Q: The target is a CYTH domain-containing protein from Candidatus Uhrbacteria bacterium: MQNEFEAKCIVRDIADARQRLERIGARCVQPERLLRRAVFDFPDGALDRRGAWVRVRDEGSRITMSYKQAPAGATIADCFETELTINSYDYGVAFCEDLGMARKSYQETKRESWEANSVYFDIDTWPGIPSFIEVEATDEATVRRYVSELGFAWADVHFGGVGVLYKRAYGIPEQEVNRIPEITFANPPTARK

The starting design is an 83-residue minibinder: MTEDEFQDLVIAALELLREARKTPDPRNRRIAREAVAVQFRRMITGDDDVPLPSGASLRGIRSREELKDWLRRLGAEARAARR

Co-folded model of the target and the binder:
């Protein structure tokens, strides 16, 4: 596991994002695809109390099972993620259920992946919020430089998980995003569930 | 928990679930599956005091081999209790 710095830059639309990335010489390395995931915890919230969850995600090109931890008030040094590639989304779900976990959230997103100079840029679209470019690098200075080259002011970018964007859009507390039973394009968080 | 530790935990849980399914008595099979689930929960959360349905604690079980030994003893105790 390694610490990575990341910033979320809200764009007008996908075309805006692609134009910004092309202008800086980045290249698309994986076209837009649907990602879907189930978020798991024990029914009594044992992982949630530690700021953690298990995720089974279909990424199109691979299926993963991840353990993630990012407790409230944690520094970036307290954040932890580890993952496995698995052969089947359904078997990953069944494994979690056999071990006494229950799905607490199902989430759909779209992702288009770009790269320049070993820096990674994902155009992410989550239901009900504007698309954004996520800039990831191994140091903050690199992230700041590319944020600026993409045409964003540092004061306007966002950090942390996607919950920060749902909080800005709808007032949903950041930690609640993984507790919403369904986040899909047919049923975004602003829609009644 | 490191990537290697998570992978080892998932593999161990899969192997032990497979072993539990081989238990012929339906009640003991359910108890064995629940014991694997409790041990997985204990290791992923760090909470050492998660009771079994029978009230027994899994405190001190730290490896796949120790869990296998525990499951063997549970089966033997259940067989002896039926006599």
């Amino acid at each position: 596991m390694q610490n990575e710095f990341e910033a979320k830059c809200i764009v007008r639309d996908i075309a805006d994002a692609r134009q910004r990335l092309e202008r800086i010489g980045a290249r698309c390395v994986q076209p837009e695809r649907l990602l879907r995931r189930a978020v798991f915890d024990f029914p009594d919230g044992a992982l949630d109390r530690r700021g953690a969850w298990v995720r089974v995600r279909d990424e199109g090109s691979r299926i993963t099972m991840s353990y993630k931890q990012a407790p409230a008030g944690a520094t970036i040094a307290d954040c932890f993620e580890t993952e496995l590639t698995i052969n089947s989304y359904d078997y990953g779900v069944a494994f979690c259920e056999d071990l006494g976990m229950a799905r607490k959230s199902y989430q759909e997103t779209k992702r288009e992946s770009w790269e320049a100079n070993s820096v990674y840029f994902d155009i992410d679209t989550w239901p009900g919020i504007p698309s954004f470019i996520e800039v990831e690098a191994t140091d903050e200075a690199t992230v700041r430089r590319y944020v600026s080259e993409l045409g964003f002011a540092w004061a306007d970018v966002h950090f942390g998980g996607v919950g920060v964007l749902y909080k800005r859009a709808y007032g949903i507390p950041e930690q609640e995003v993984n507790r919403i039973p369904e986040i899909t394009f047919a049923n975004p968080p602003t829609a009644r569930k | 928990m490191t990537e290697d530790e998570f992978q080892d935990l998932v593999i161990a849980a899969l192997e032990l679930l497979r072993e539990a399914r081989k238990t012929p008595d339906p009640r003991n099979r359910r108890i064995a599956r629940e014991a694997v689930a409790v041990q997985f929960r204990r290791m992923i959360t760090g909470d050492d005091d998660v009771p079994l349905p029978s009230g027994a604690s899994l405190r001190g079980i730290r490896s796949r081999e120790e869990l296998k030994d525990w499951l063997r003893r549970l089966g033997a105790e259940a067989r002896a209790a039926r006599r």

Where does it sit?

A: Its first two helices cover a largely hydrophobic patch that includes target F42, L47, M65, Y67, L84, F95, L99 and M101. Polar and charged target residues, among them D44, R49, R50, T82 and D98, complete the site. All structures and binding effects here are computed, not measured, and may be mistaken.

Q: What does T2S do, in the binder's opening loop?

A: Predicted affinity is about the same. Threonine only grazes target F80 and T82, and serine, a methyl group smaller, brushes those and target M1. Binder F40 also picks up target F42, without evident benefit. The starting design remains the incumbent, the best so far and the basis for the next mutant.

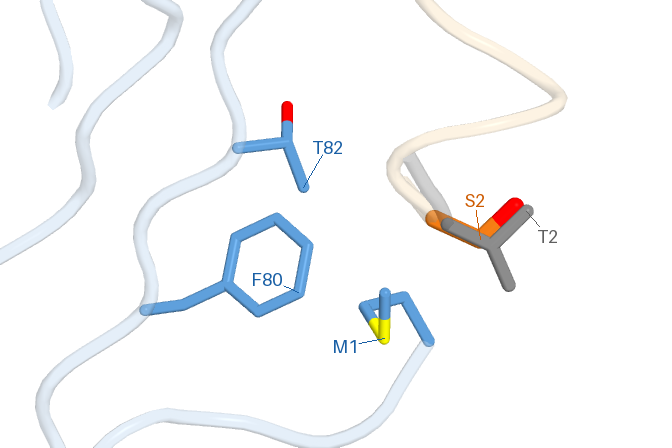
T2S beside target M1, F80 and T82, with the old side chain gray, the new one orange and target residues blue. In every panel, a dashed line is a polar contact in that particular model; the text counts only contacts that most of the models share.

Q: And E3K, in helix 1?

A: Predicted binding is stronger, and this mutant becomes the incumbent. Lysine rests against target T82 as glutamate does, while binder T2 gains contact with target M1 and binder F40 with target F42. Reversing the charge may suit a spot near target E83, but no salt bridge appears, so that is only an inference.

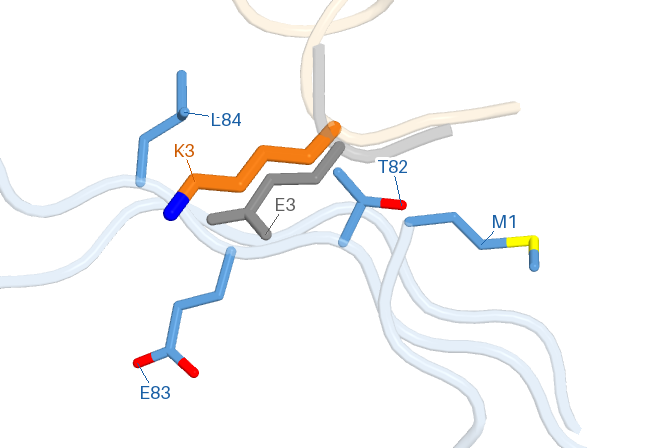
E3K with target M1, T82, E83 and L84.

Q: What about R64F, in helix 3?

A: Computed binding holds roughly level, so the incumbent stays. Neither the charged arginine nor the aromatic phenylalanine keeps a steady contact with the target. Elsewhere, binder M1 gains target Y67, and binder F40 loses target F42 and M101, with little net effect.

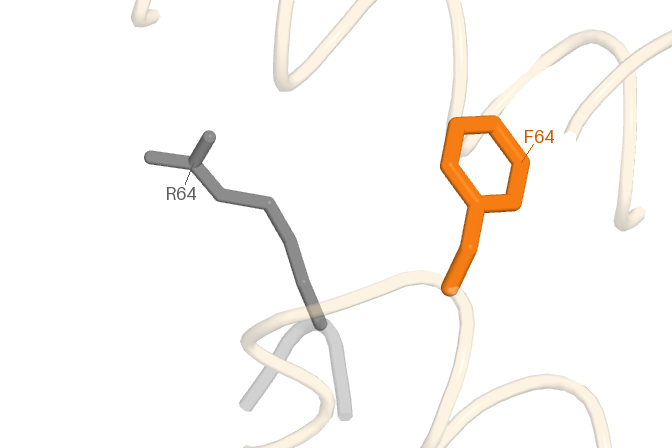
R64F, with the old binder laid onto the new pose and no target residue near enough to draw.

Q: How does L17I, in helix 1, fare?

A: Predicted affinity decreases sharply, and leucine is kept. Leucine lies against target F95, D98 and L99, whereas isoleucine reaches only F95 and L99. The two are the same size, but isoleucine branches closer to the backbone, which may fit poorly among this incumbent's other side chains.

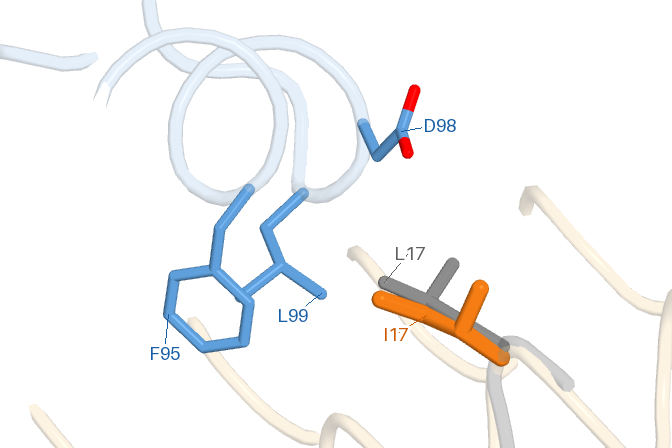
L17I with target F95, D98 and L99.

Q: What happens with L14D, a turn earlier on that helix?

A: Computed binding goes up, and D14 joins K3 in the incumbent. Leucine touches just target F95. Aspartate keeps that contact, and also meets target Y91 and hydrogen-bonds to it. A tyrosine hydroxyl offers a polar partner that leucine cannot use, which plausibly explains the gain.

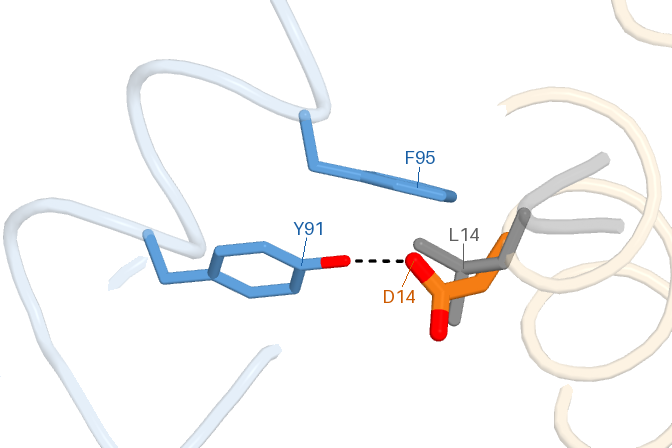
L14D with target Y91 and F95.

Q: Suppose L17I, I44L and R64F come together, one in each helix?

A: Predicted affinity increases, and all three are carried forward. In helix 2, L44 keeps isoleucine's contacts with target F42 and Y67 and adds target L47. Binder I17 holds target L99 but gives up F95 and D98, and binder F64 has no lasting partner. Elsewhere, the M1 residues of binder and target form a backbone hydrogen bond, binder K3 reaches target L84, and binder F40 reaches target F95.

Better packing by L44 is a tempting explanation, but no mutant isolates it. The result also shows that L17I, costly alone in an earlier incumbent, can be accommodated in different company.

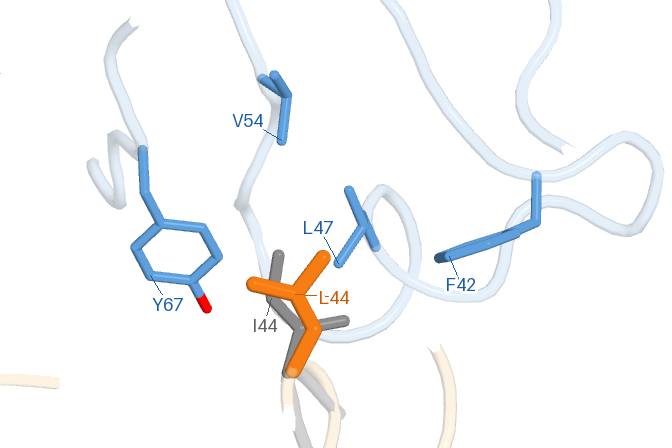
I44L with target F42, L47, V54 and Y67.

Q: What of Q7L in helix 1, with R33S and V36F in helix 2?

A: Predicted binding is far weaker, and the incumbent stands. In it, binder Q7 lies against target L84, while binder R33 and V36 only skim target D98 and L99, respectively. The mutant cannot be placed reliably on the target, so there is no telling whether the lost amide, the lost charge or the added bulk is responsible.

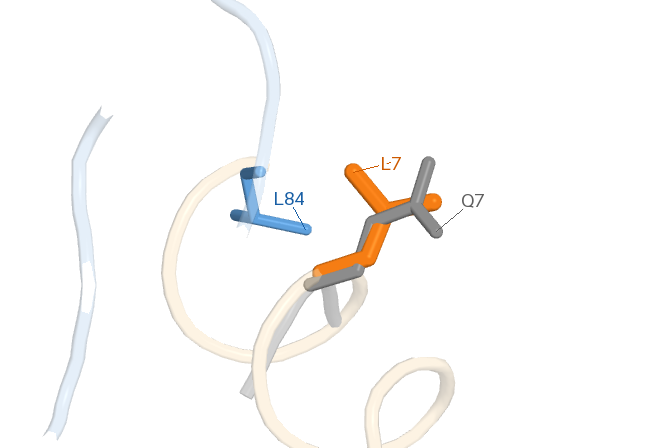
Q7L with target L84.

Q: And T2Y in the loop, F6V in helix 1 and R41F in helix 2?

A: Computed binding goes down steeply, so none is kept. Binder T2 is marginal, near target M1 and T82, but binder F6 nestles among target M65, S66, Y67, T82 and L84. Binder R41 leans on target F42 and forms a salt bridge with target D44, despite the like charge of target R49 nearby. Valine could leave a cavity, and phenylalanine cannot form that bridge. However, the mutant's position is uncertain, and no single change can be blamed.

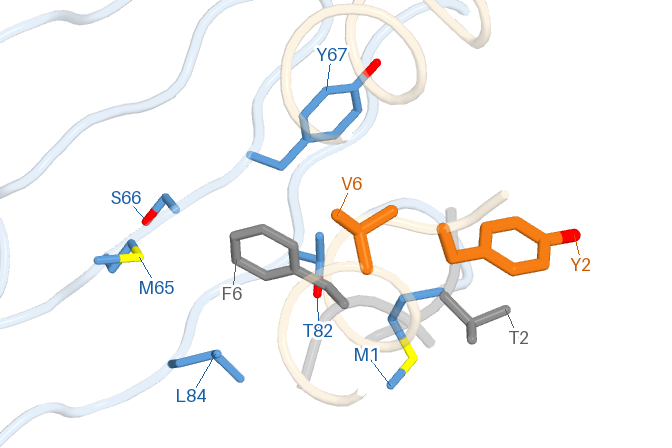
F6V and T2Y laid onto the earlier design's pose, with target M1, M65, S66, Y67, T82 and L84.

Q: Back in helix 1, what does D14N do?

A: It leaves predicted affinity essentially unchanged, and aspartate stays. Asparagine makes the same hydrogen bond to target Y91 and the same contacts with Y91 and F95, although the backbone bond between the two M1 residues disappears. This suggests that hydrogen bonding matters more here than negative charge.

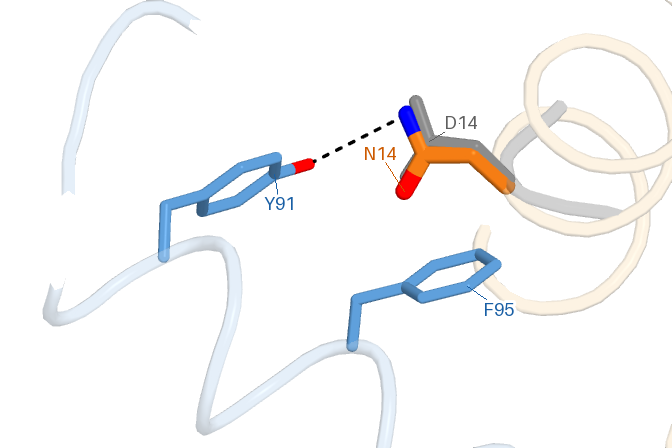
D14N with target Y91 and F95.

Q: And D14L, restoring the starting residue?

A: Predicted binding is much weaker, so D14 remains. Leucine touches target F95 but loses Y91 altogether. Binder I17 gains target F95, while binder F40 loses target F42 and M101. Together with the aspartate and asparagine results, this supports the idea that position 14 needs a polar partner for the tyrosine.

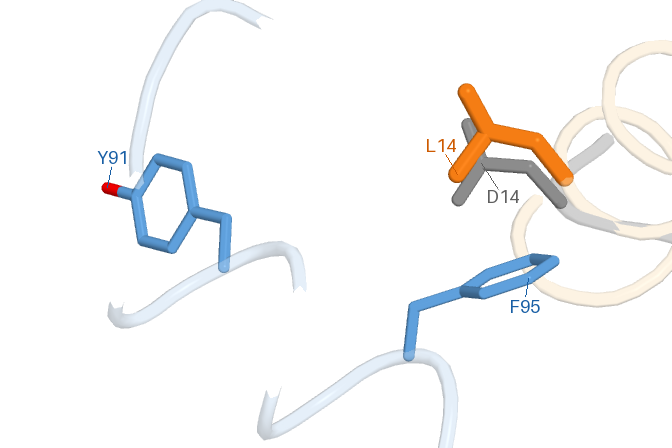
D14L with target Y91 and F95.

Q: How about K3R, early in helix 1?

A: There is little difference in computed binding, and the incumbent keeps lysine. K3 has a backbone hydrogen bond with target T82 and touches target L84. Arginine lies against both and hydrogen-bonds to the backbone of target E83. Either long, positive side chain seems to serve.

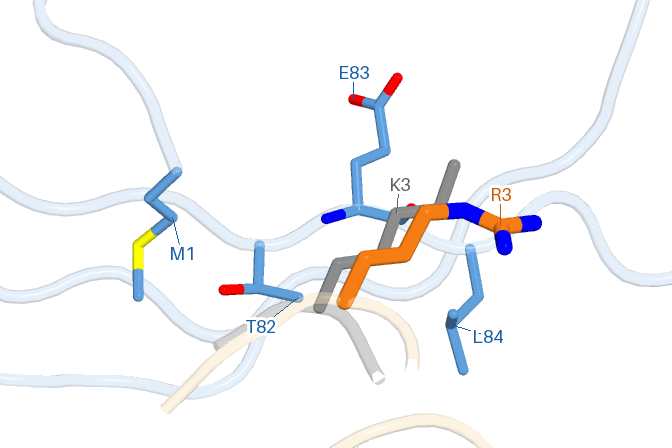
K3R with target M1, T82, E83 and L84.

Q: What does F40Y do in helix 2?

A: Predicted affinity hardly moves, so phenylalanine stays. Both rings sit against target F42, F95, L99 and M101. The aromatic ring probably does the work in this hydrophobic cluster, and the added hydroxyl finds no hydrogen bond on the target.

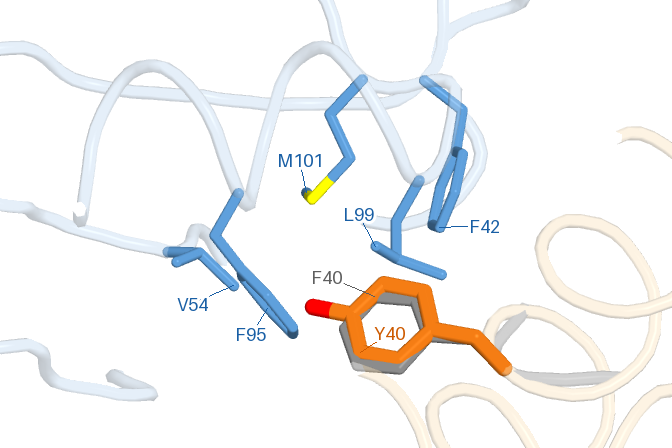
F40Y with target F42, V54, F95, L99 and M101.

Q: And R21Q, farther along helix 1?

A: Predicted binding is about as strong as before, and the change is not adopted. Arginine forms a salt bridge with target D98, whereas glutamine has no persistent contact. The bridge apparently adds little, perhaps because water competes well for both charges.

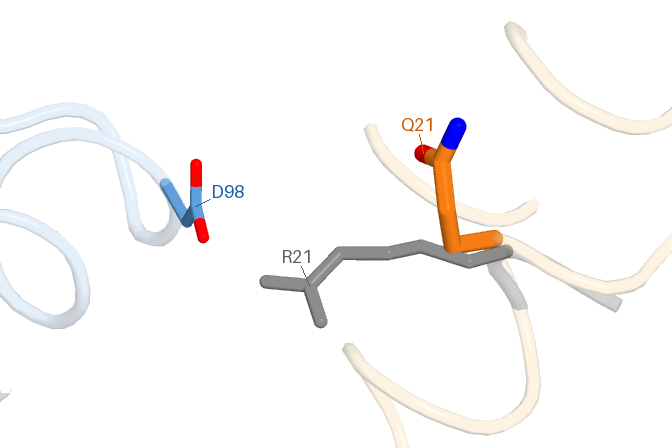
R21Q with target D98.

Q: What comes of F6R, in the same helix?

A: Predicted affinity decreases greatly, and F6 is retained. Arginine still touches target Y67 and T82, and even hydrogen-bonds to T82, but it loses M65, S66 and L84. The bond between the M1 backbones goes too, as does binder K3's contact with target L84, though binder I17 gains target D98. A flexible, charged side chain is probably a poor substitute for a ring in this mostly nonpolar pocket.

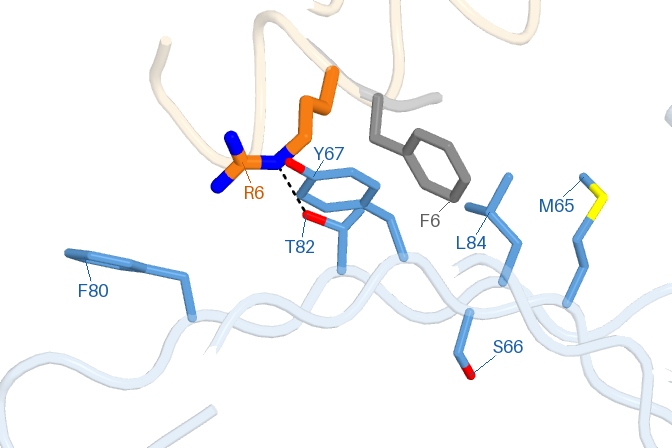
F6R with target M65, S66, Y67, F80, T82 and L84.

Q: How does R18V, also in helix 1, compare?

A: Computed binding is much the same, leaving the incumbent in place. Arginine hydrogen-bonds to target Y91, which the short valine scarcely reaches. Contacts with one target residue need not be equally valuable: Y91 seems to matter much more to binder position 14 than to position 18.

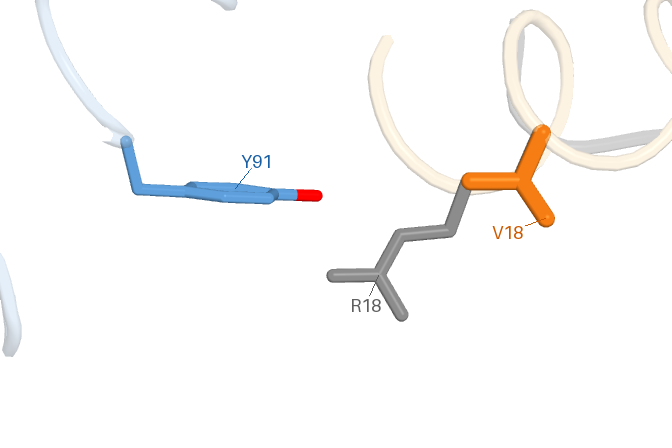
R18V with target Y91.

Q: What about F6Y?

A: Predicted affinity holds steady, and phenylalanine stays. Tyrosine preserves the contacts with target M65, S66, Y67, T82 and L84 and adds a hydrogen bond to the M65 backbone. Filling the pocket with a ring appears to be what counts, and the new bond may merely repay the cost of taking the hydroxyl out of water.

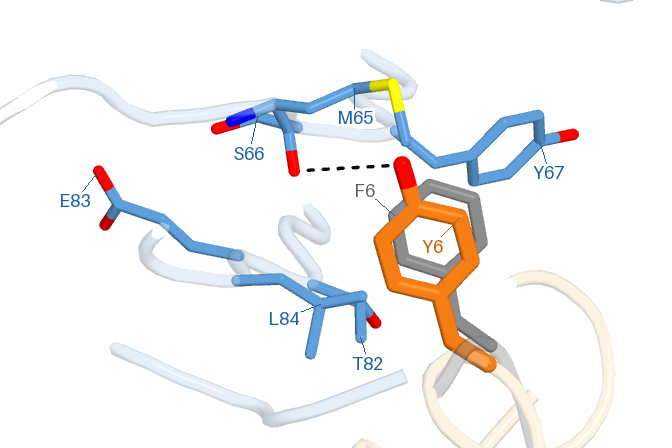
F6Y with target M65, S66, Y67, T82, E83 and L84.

Q: And T2S and F6Y combined with T45K, in helix 2?

A: Computed binding goes down a long way, and the incumbent is unchanged. No dependable arrangement emerges to compare with binder T2's glancing contacts, F6's pocket or T45's backbone hydrogen bond with target R50. T2S and F6Y are each about neutral alone, T2S in the starting design, so suspicion falls on T45K, which could bring a positive charge near R50. It is never tested alone, though, and the combination could be at fault.

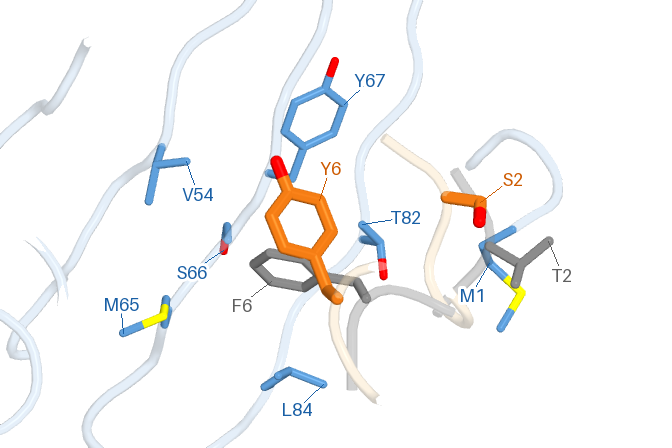
F6Y and T2S laid onto the earlier design's pose, with target M1, V54, M65, S66, Y67, T82 and L84.

Q: Which design is best overall?

A: The incumbent carrying E3K, L14D, L17I, I44L and R64F. Its predicted binding is far stronger than the starting design's, and its interface is modelled with confidence. Its sequence is: MTKDEFQDLVIAADELIREARKTPDPRNRRIAREAVAVQFRRMLTGDDDVPLPSGASLRGIRSFEELKDWLRRLGAEARAARR

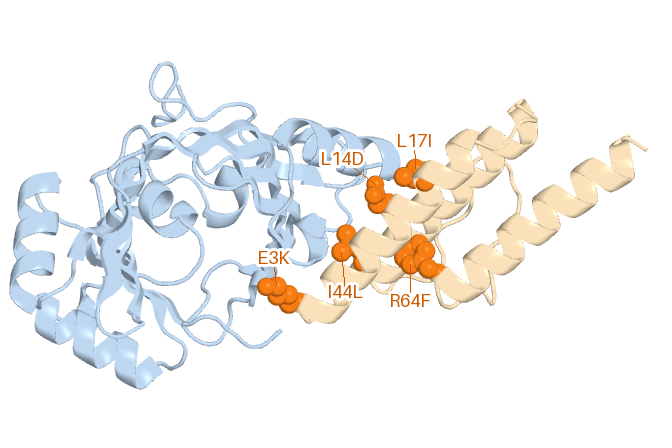
The whole final complex, with the target pale blue, the binder pale orange and side chains that differ from the start as orange spheres.

Q: So what does this target want from a binder?

A: The predictions favor a hydrophobic face on two helices, with well-placed polar groups beside it. Binder position 6 does best with an aromatic ring, phenylalanine or tyrosine, against target M65, Y67 and L84. Either ring also serves at position 40, against target F42, F95, L99 and M101. Position 14 favors aspartate or asparagine, hydrogen-bonded to target Y91, and position 3 favors lysine over glutamate, with arginine comparable to lysine.

Binder V10, A13, I17, A37 and L44 complete the modelled hydrophobic face. The first three are untested, and I17 and L44 are supported only as part of a combination. The salt bridge from binder R21 and the hydrogen bond from binder R18 each look dispensable.

The predictions argue against arginine at position 6, leucine at position 14, and assuming that leucine and isoleucine are interchangeable at position 17. Binder Q7, R41 and T45 are safest left alone, since the mutants that alter them lose much of their predicted binding, although each carries other changes too.